User: The target is the putative HTH-type transcriptional regulator YwnA from Bacillus subtilis.

Target sequence: MINSRLAVAIHILSLISMDEKTSSEIIADSVNTNPVVVRRMISLLKKADILTSRAGVPGASLKKDPADISLLEVYRAVQKQEELFAVHENPNPKCPVGKKIQNALDETFESVQRAMENELASKSLKDVMNHLF

Starting minibinder: SREEALREMARWAARMLRRIRRRAPPGDRKRLMESVIRLARSFFRRKLRDDPARAERLAQEVVAQ

Here is the predicted structure of the unmutated complex.
């Protein structure tokens, strides 16, 4: 399943990149969500040093150039641990097949996760913005 | 296509301005309308880097909504 938190975060960052004064209400309409969700996502992106705000200045701005913002760091800023793949935690370790399946699935899921993260690391917010324009 | 994207942004901005006039609290109306206009102008300028005069004409058409 596509990670909707990542998609929402990239959408928010794209709008802020276009106009740092964009209101959370307008962002929420464009994303098709409510302003509370938008403000929560902005808070996460600030914690990750992707967005910044200044005292006395409304809104948020990108802390660095869109070309320097990898999609991996956006993913990590907004990802809940269980959103992409759940580890199968309950196979019977006393059964040789159960133990082997767990190890094989763990290795496969780790490989898929690593491949996904490598692809996200290779792409930037600027890359996405270029497809918009 | 570029032309389709410009038309879609203009339509979205027009719909947003109508909704703000109709439904937004009076105290928020100006701020929200200005936000829509700025976003549309930024989009037009980025999509039409080679024709800034046209980008501004499209932005003014949104303002006139």
């Amino acid at each position: 399943m596509i990670n909707s938190r990542l998609a929402v975060a990239i959408h928010i960052l794209s709008l802020i990149s276009m106009d740092e004064k964009t209101s959370s209400e307008i962002i929420a309409d464009s994303v098709n969500t409510n302003p509370v969700v938008v403000r929560r996502m902005i808070s996460l992106l600030k914690k990750a040093d992707i967005l910044t705000s200044r005292a006395g200045v409304p809104g948020a701005s990108l802390k660095k150039d869109p070309a320097d913002i990898s999609l991996l760091e956006v993913y990590r800023a907004v990802q809940k641990q269980e959103e992409l793949f759940a580890v199968h935690e309950n196979p019977n370790p006393k059964c040789p097949v159960g133990k082997k399946i767990q190890n094989a699935l763990d290795e496969t899921f780790e490989s898929v996760q690593r491949a996904m993260e490598n692809e996200l690391a290779s792409k930037s917010l600027k890359d996405v913005m270029n497809h918009l324009f | 296509s570029r032309e389709e994207a410009l038309r879609e942004m203009a339509r979205w901005a027009a719909r947003m301005l109508r909704r703000i006039r109709r439904r937004a609290p009076p105290g928020d109306r100006k701020r929200l309308m200005e936000s829509v206009i700025r976003l549309a102008r930024s989009f037009f300028r980025r999509k039409l880097r080679d024709d800034p005069a046209r980008a501004e004409r499209l932005a003014q058409e949104v303002v006139a909504q």

Model: All structures and outcomes here are computational predictions of the interface, not measurements.

User: In the binder, Met16 touches target Asp29, while Phe43 and Arg46 touch target Met18 and Phe133. Arg46 also hydrogen-bonds to the target's Ser17 backbone. Does Met16→Thr/Phe43→Tyr/Arg46→Lys help or hurt?

Model: Neither, by prediction, so the starting design remains the current lead. Tyr43 and Lys46 keep the packing, though the Ser17 bond goes. Thr16 only grazes the target, and binder Ser35 now meets target Ile26. Similar side chains seem acceptable at 43 and 46.

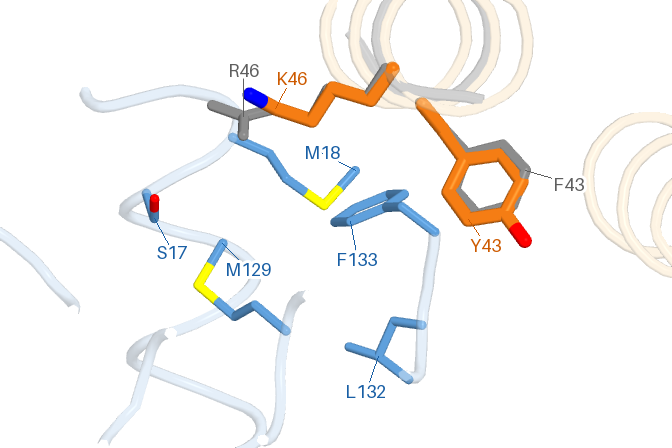
Arg46→Lys/Phe43→Tyr near target Ser17, Met18 and Phe133, with old side chains gray, new ones orange and target residues blue. The close-ups each come from a single predicted structure, whose polar contacts are dashed; the text goes by what most predictions agree on, which may be fewer bonds.

User: Binder Ser42 and Lys47 hydrogen-bond to the target backbone at Met18 and Leu132, respectively. Say we engineer in Ser42→Tyr/Phe43→Tyr/Lys47→Met. Gain, loss, or no real change?

Model: A predicted gain, making this the current lead. Both tyrosines rest against target Met18 and Phe133, and Met47 against Phe133. Covering this hydrophobic patch probably outweighs the backbone bonds lost from binder positions 42, 46 and 47.

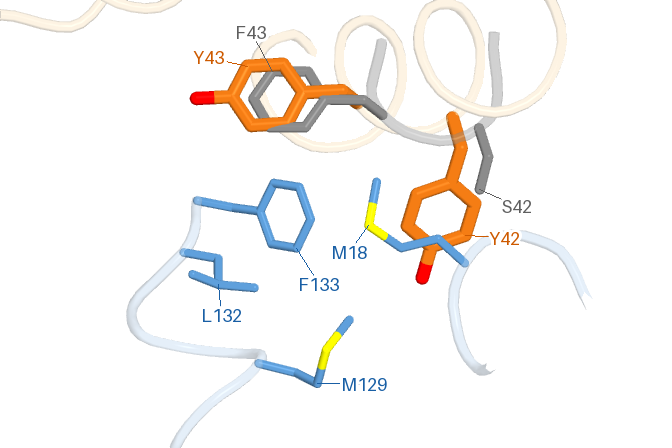
Phe43→Tyr/Ser42→Tyr beside target Met18 and Phe133.

User: Binder Tyr43 and Arg46 both lean on target Phe133. Is Tyr43→Val/Arg46→Met a weaker or stronger partner?

Model: Much weaker, the prediction suggests. No reliable binding arrangement emerges. Valine may be too short to replace the ring, but its effect cannot be separated from methionine's.

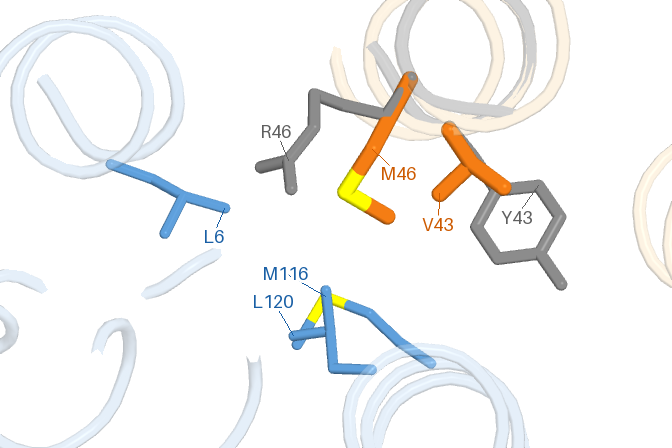
Arg46→Met/Tyr43→Val with target Leu6, Met116 and Leu120, the old binder overlaid on the new pose.

User: Binder Trp12 and Leu32 touch target Ile26, and Trp12 hydrogen-bonds to target Asp29, which Met16 also contacts. Any binding penalty from Trp12→Leu/Met16→Tyr/Leu32→Lys?

Model: Yes, a large predicted penalty, and the binder's placement becomes uncertain. Leucine lacks tryptophan's broad ring and hydrogen-bond donor, which may contribute.

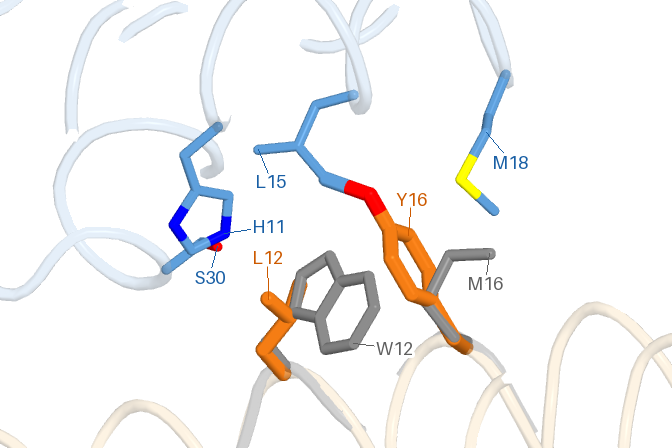
Trp12→Leu/Met16→Tyr with target His11, Leu15 and Met18, the old binder overlaid on the new pose.

User: Binder Arg38 forms a salt bridge with target Asp19, while Tyr42 and Arg46 touch target Phe133. State whether Arg38→Asn/Tyr42→Ile/Arg46→Leu is favourable or unfavourable.

Model: Strongly unfavourable in the prediction, with no trustworthy contacts to read. Removing a charge pair and an aromatic ring together plausibly loosens the binder's second helix from the target.

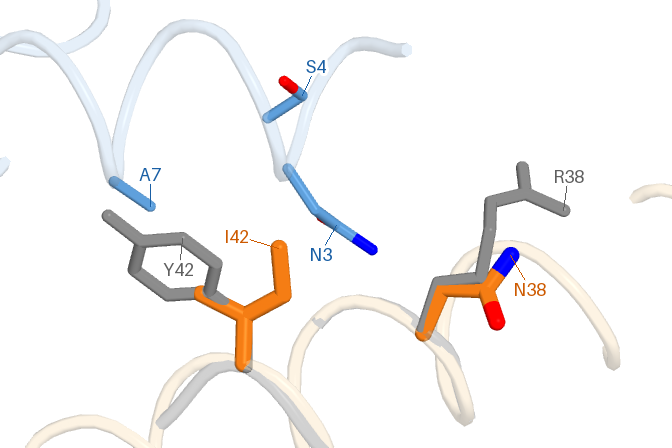
Tyr42→Ile/Arg38→Asn with target Asn3, Ser4 and Ala7, the old binder overlaid on the new pose.

User: Binder Leu32 lies against target Glu25 and Ile26, and Arg38 against target Asp19 and Lys21. Is Leu32→Thr/Arg38→His stronger or weaker than the current lead?

Model: Weaker, as modelled. Of those target residues, Thr32 keeps only Ile26, and His38 only Asp19, without the salt bridge. The shorter side chains apparently lose more than new contacts from binder Met16 and Arg31 restore.

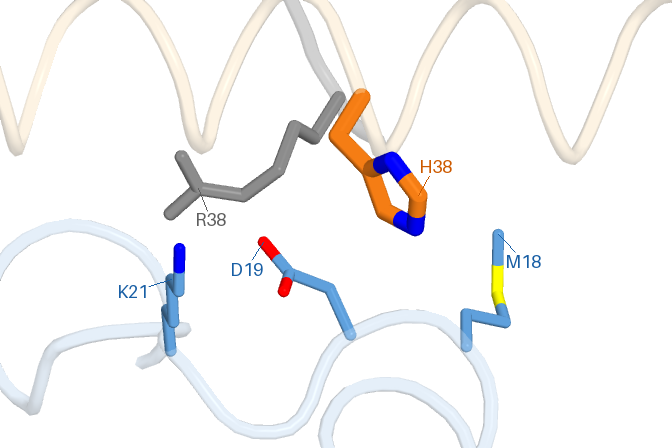
Arg38→His beside target Met18, Asp19 and Lys21.

User: Binder Leu32 still touches target Glu25 and Ile26, while Phe44, on the same helix, has no consistent target contact. Does Leu32→Glu/Phe44→Tyr help or hurt?

Model: It helps predicted binding greatly and becomes the current lead. Glu32 hydrogen-bonds to target Ser23, despite the nearby negative charge of Glu25, and binder Ser35 now bonds to target Asp19. These polar links may explain the gain, though an indirect contribution from Tyr44 is possible.

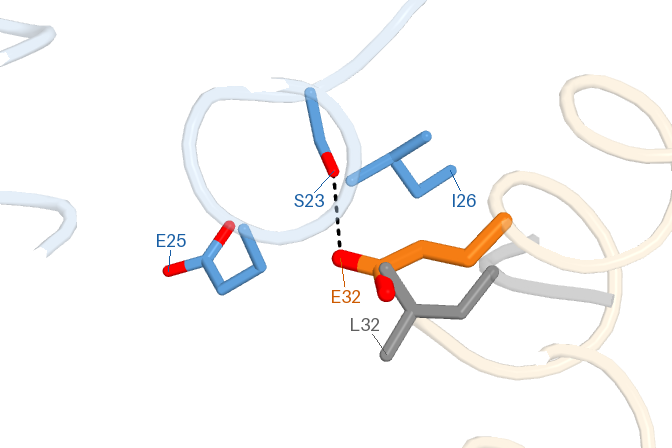
Leu32→Glu beside target Ser23, Glu25 and Ile26.

User: Binder Arg38 pairs with target Asp19, and Tyr42 covers target Met18 and Phe133. Say we introduce Arg38→His/Tyr42→Phe. Gain, loss, or no real change?

Model: A large computed loss. Phe42 keeps the packing, but His38 trades the salt bridge for a bond to the target's Met18 backbone, and binder Arg46 loses a hydrogen bond to target Asn130. Both His38 mutants fare worse, suggesting that arginine's reach and charge matter.

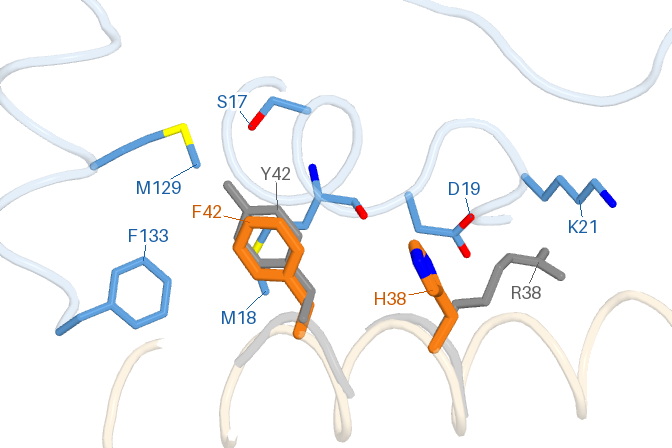
Tyr42→Phe/Arg38→His beside target Met18, Asp19 and Phe133.

User: Binder Met16 touches target Ile26 and Asp29, Ser35 bonds to target Asp19, and Leu39 sits against target Met18 and Asp19. Is Met16→His/Ser35→His/Leu39→His a weaker or stronger partner?

Model: Far weaker, by prediction, with no dependable pose. Polar rings may fit poorly where a small serine and two hydrophobic side chains meet the target.

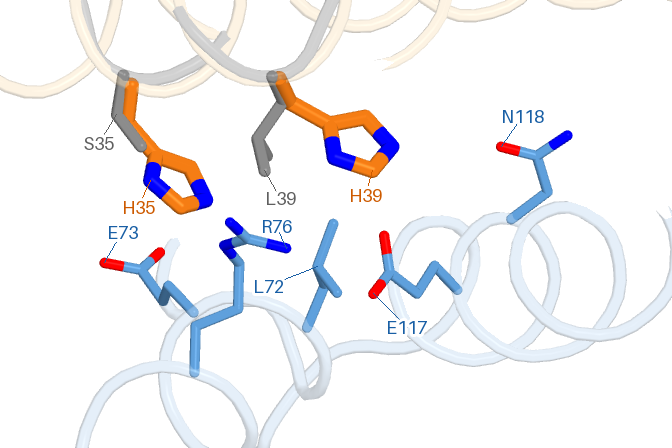
Leu39→His/Ser35→His with target Leu72, Glu73 and Arg76, the old binder overlaid on the new pose.

User: Binder Tyr42 and Tyr43 both contact target Phe133. Any binding penalty from Tyr42→Ser/Tyr43→Phe?

Model: Yes, a large one is predicted. Phe43 still reaches Phe133, but Ser42 touches only target Met18, and binder Arg46 loses its bond to target Asn130. The missing ring at 42 is the likelier cause, although it is not tested alone.

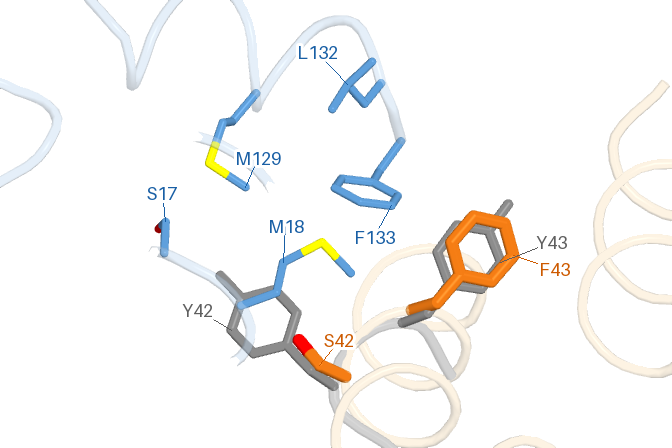
Tyr42→Ser/Tyr43→Phe beside target Met18 and Phe133.

User: Binder Arg19 forms a salt bridge with target Asp29, Leu39 touches target Met18 and Asp19, and Tyr43 meets target Phe133. State whether Arg19→His/Leu39→Lys/Tyr43→Leu is favourable or unfavourable.

Model: Very unfavourable, as computed. The binder cannot be placed reliably. Weakening a charge pair while putting lysine beside a hydrophobic patch could account for that.

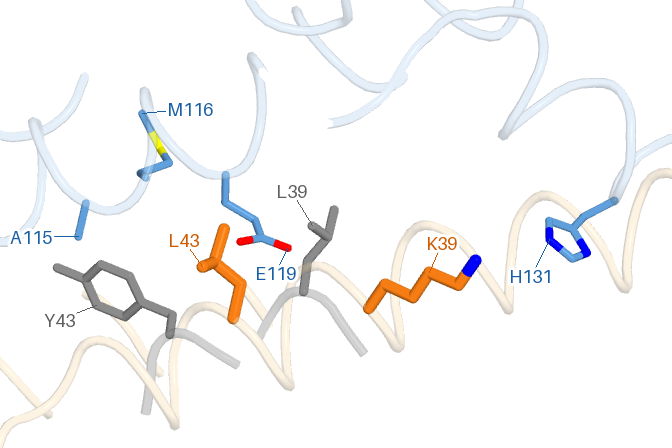
Leu39→Lys/Tyr43→Leu with target Met116, Glu119 and His131, the old binder overlaid on the new pose.

User: Binder Met16 touches target Ile26 and Asp29, while Ala5 and Val63, in the first and third helices, make no lasting target contact. Is Ala5→Pro/Met16→Leu/Val63→Ala stronger or weaker than the current lead?

Model: Slightly stronger in the prediction, so all three changes carry forward. Leu16 touches the same residues as methionine, and the contacts do not explain the small gain.

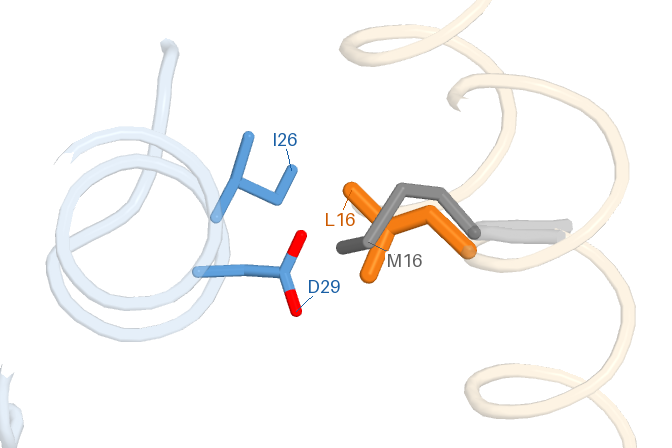
Met16→Leu beside target Ile26 and Asp29.

User: Binder Arg19 pairs with target Asp29, Tyr42 covers target Met18 and Phe133, and Tyr44 has no regular target partner. Does Arg19→Lys/Tyr42→Ser/Tyr44→Phe help or hurt?

Model: It hurts predicted binding. Lys19 preserves the salt bridge, while Ser42 bonds to the target's Met18 backbone but misses Phe133. Binder Trp12, Ser35 and Leu39 also give up contacts. Again, serine seems a poor substitute for the ring.

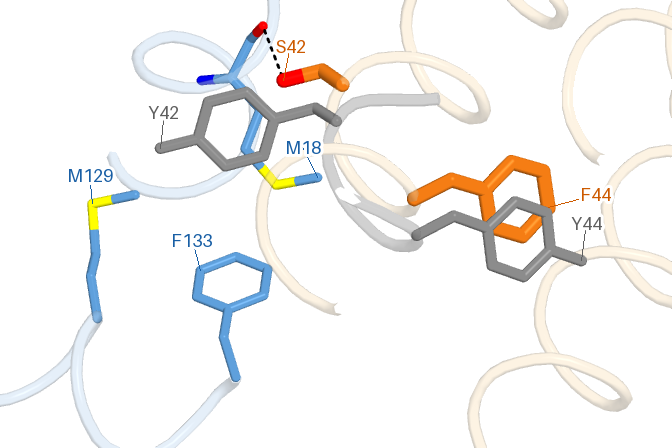
Tyr42→Ser/Tyr44→Phe with target Met18, Met129 and Phe133.

User: Binder Trp12 and Glu32 hydrogen-bond to target Asp29 and Ser23, respectively, and Tyr43 touches target Phe133. Say we make Trp12→His/Glu32→Trp/Tyr43→Met. Gain, loss, or no real change?

Model: A heavy loss is expected, and the docking is uncertain. A smaller ring at 12, added bulk at 32 and a missing ring at 43 could each contribute.

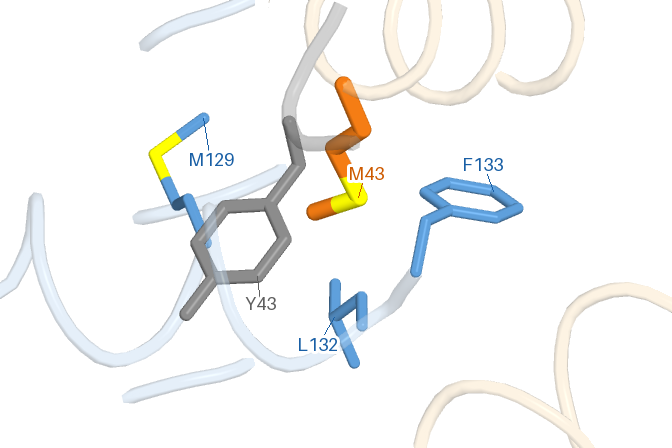
Tyr43→Met with target Met129, Leu132 and Phe133, the old binder overlaid on the new pose.

User: Binder Tyr42, Arg46 and Met47 gather around target Phe133, with Arg46 also bonding to target Asn130. Is Tyr42→Leu/Arg46→Met/Met47→Leu a weaker or stronger partner?

Model: Much weaker, as modelled. Met46 keeps contact with Phe133, but Leu42 loses it and Leu47 only brushes it. Hydrogen bonds to target Asn130, Ser23 and Asp19 disappear. Hydrophobic character alone seems insufficient here without the shape to match.

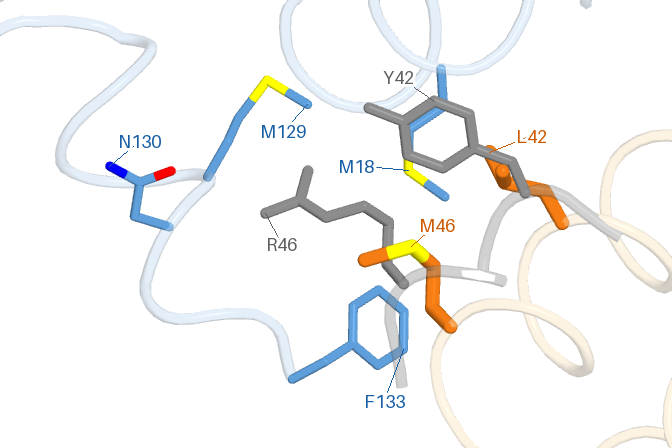
Tyr42→Leu/Arg46→Met with target Met18, Asn130 and Phe133.

User: Binder Val36 rests on target Ile26, and Tyr42 and Met47 on target Phe133. Any binding penalty from Val36→Met/Tyr42→Phe/Met47→Ile?

Model: Yes, a severe predicted penalty, with no convincing bound arrangement. Methionine may crowd Ile26. Both Phe42 mutants fare badly, so tyrosine's hydroxyl might also matter, though neither isolates it.

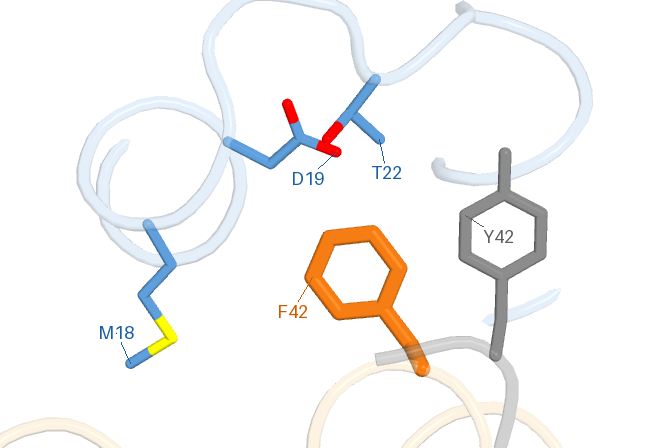
Tyr42→Phe with target Met18, Asp19 and Thr22, the old binder overlaid on the new pose.

User: Binder Leu16 touches target Ile26 and Asp29, while Tyr42 and Arg46 contact target Phe133. State whether Leu16→Met/Tyr42→Leu/Arg46→Met is favourable or unfavourable.

Model: Highly unfavourable, by prediction, and the new contacts are too uncertain to interpret. Earlier leads tolerate Met16, so suspicion falls on the recurring Leu42 and Met46 pair.

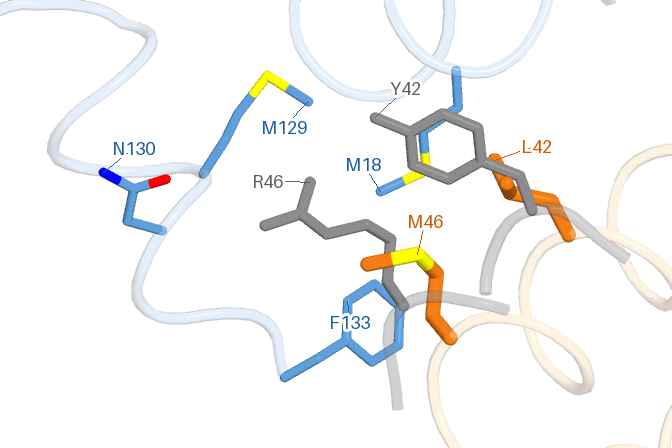
Tyr42→Leu/Arg46→Met with target Met18, Met129, Asn130 and Phe133.

User: Binder Trp12 and Val36 both touch target Ile26, and Tyr42 spans target Met18 and Phe133. Is Trp12→Ser/Val36→Tyr/Tyr42→Trp stronger or weaker than the current lead?

Model: Far weaker in the prediction, without a well-defined pose. Serine could leave a gap at 12, while the larger rings may overfill 36 and 42.

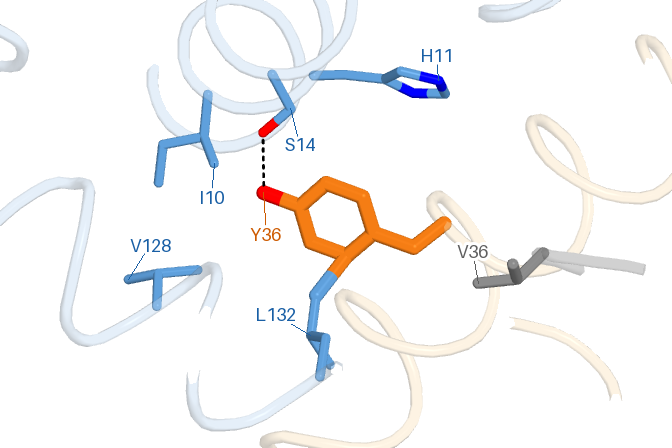
Val36→Tyr with target Ile10, His11 and Ser14, the old binder overlaid on the new pose.

User: Binder Glu32 hydrogen-bonds to target Ser23, and Arg46 to target Asn130. Does Glu32→Lys/Arg46→Lys help or hurt?

Model: Neither, as computed, so the current lead stays. Lys32 lies against Ser23 and forms a salt bridge with target Glu25. Lys46 still touches target Phe133 but drops the Asn130 bond. The new charge pair may offset the lost hydrogen bonds.

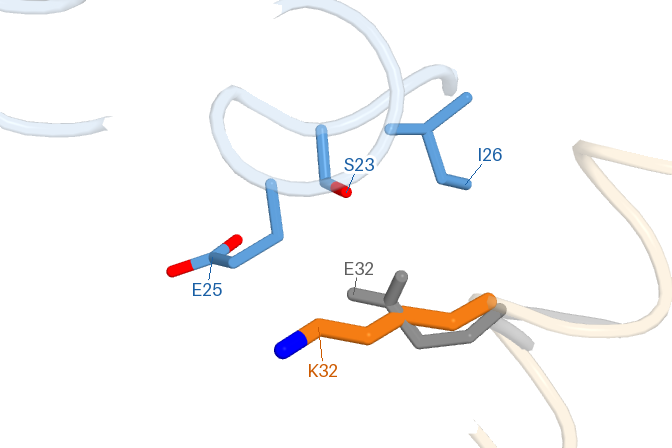
Glu32→Lys beside target Ser23, Glu25 and Ile26.

User: Which design comes out best overall?

Model: The lead carrying Ala5→Pro/Met16→Leu/Leu32→Glu/Ser42→Tyr/Phe43→Tyr/Phe44→Tyr/Lys47→Met/Val63→Ala. It is predicted to bind far better than the start, with a confidently modelled interface.

Final sequence: SREEPLREMARWAARLLRRIRRRAPPGDRKREMESVIRLARYYYRRMLRDDPARAERLAQEVAAQ

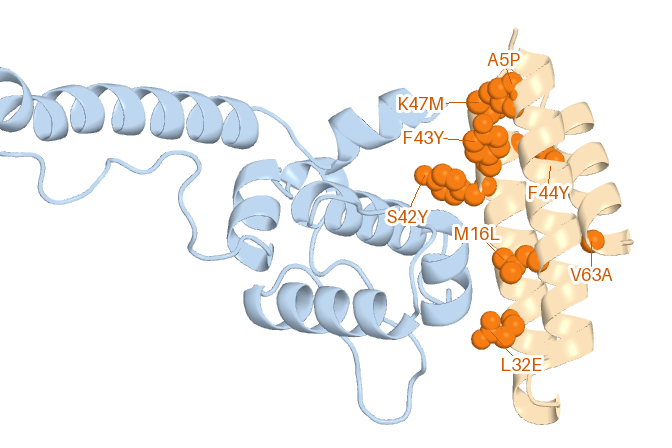
The final complex, with the target pale blue, the binder pale orange and side chains that differ from the start as orange spheres.

User: What does this target want from a binder?

Model: The predictions favor covering target Met18 and Phe133 with the binder's second helix: tyrosines at 42 and 43, hydrophobic Leu39 and Met47, and a long, positively charged residue at 46. They favor binder Arg38 and a small hydrogen-bonding Ser35 facing target Asp19. Position 32 appears to suit a long polar side chain of either charge, near target Ser23 and Glu25.

Around target Ile26 and Asp29, they favor packing from binder Trp12, Leu16 and a compact Val36, with Trp12 donating a hydrogen bond and a positive residue at 19 supplying a salt bridge.

Mutants that replace Tyr42, shrink Trp12, shorten Arg38, enlarge Val36, make 39 polar, or remove the ring at 43 or the charge at 46 are all predicted to bind worse. Those changes are best avoided, though each appears only alongside others, so its individual cost remains an inference.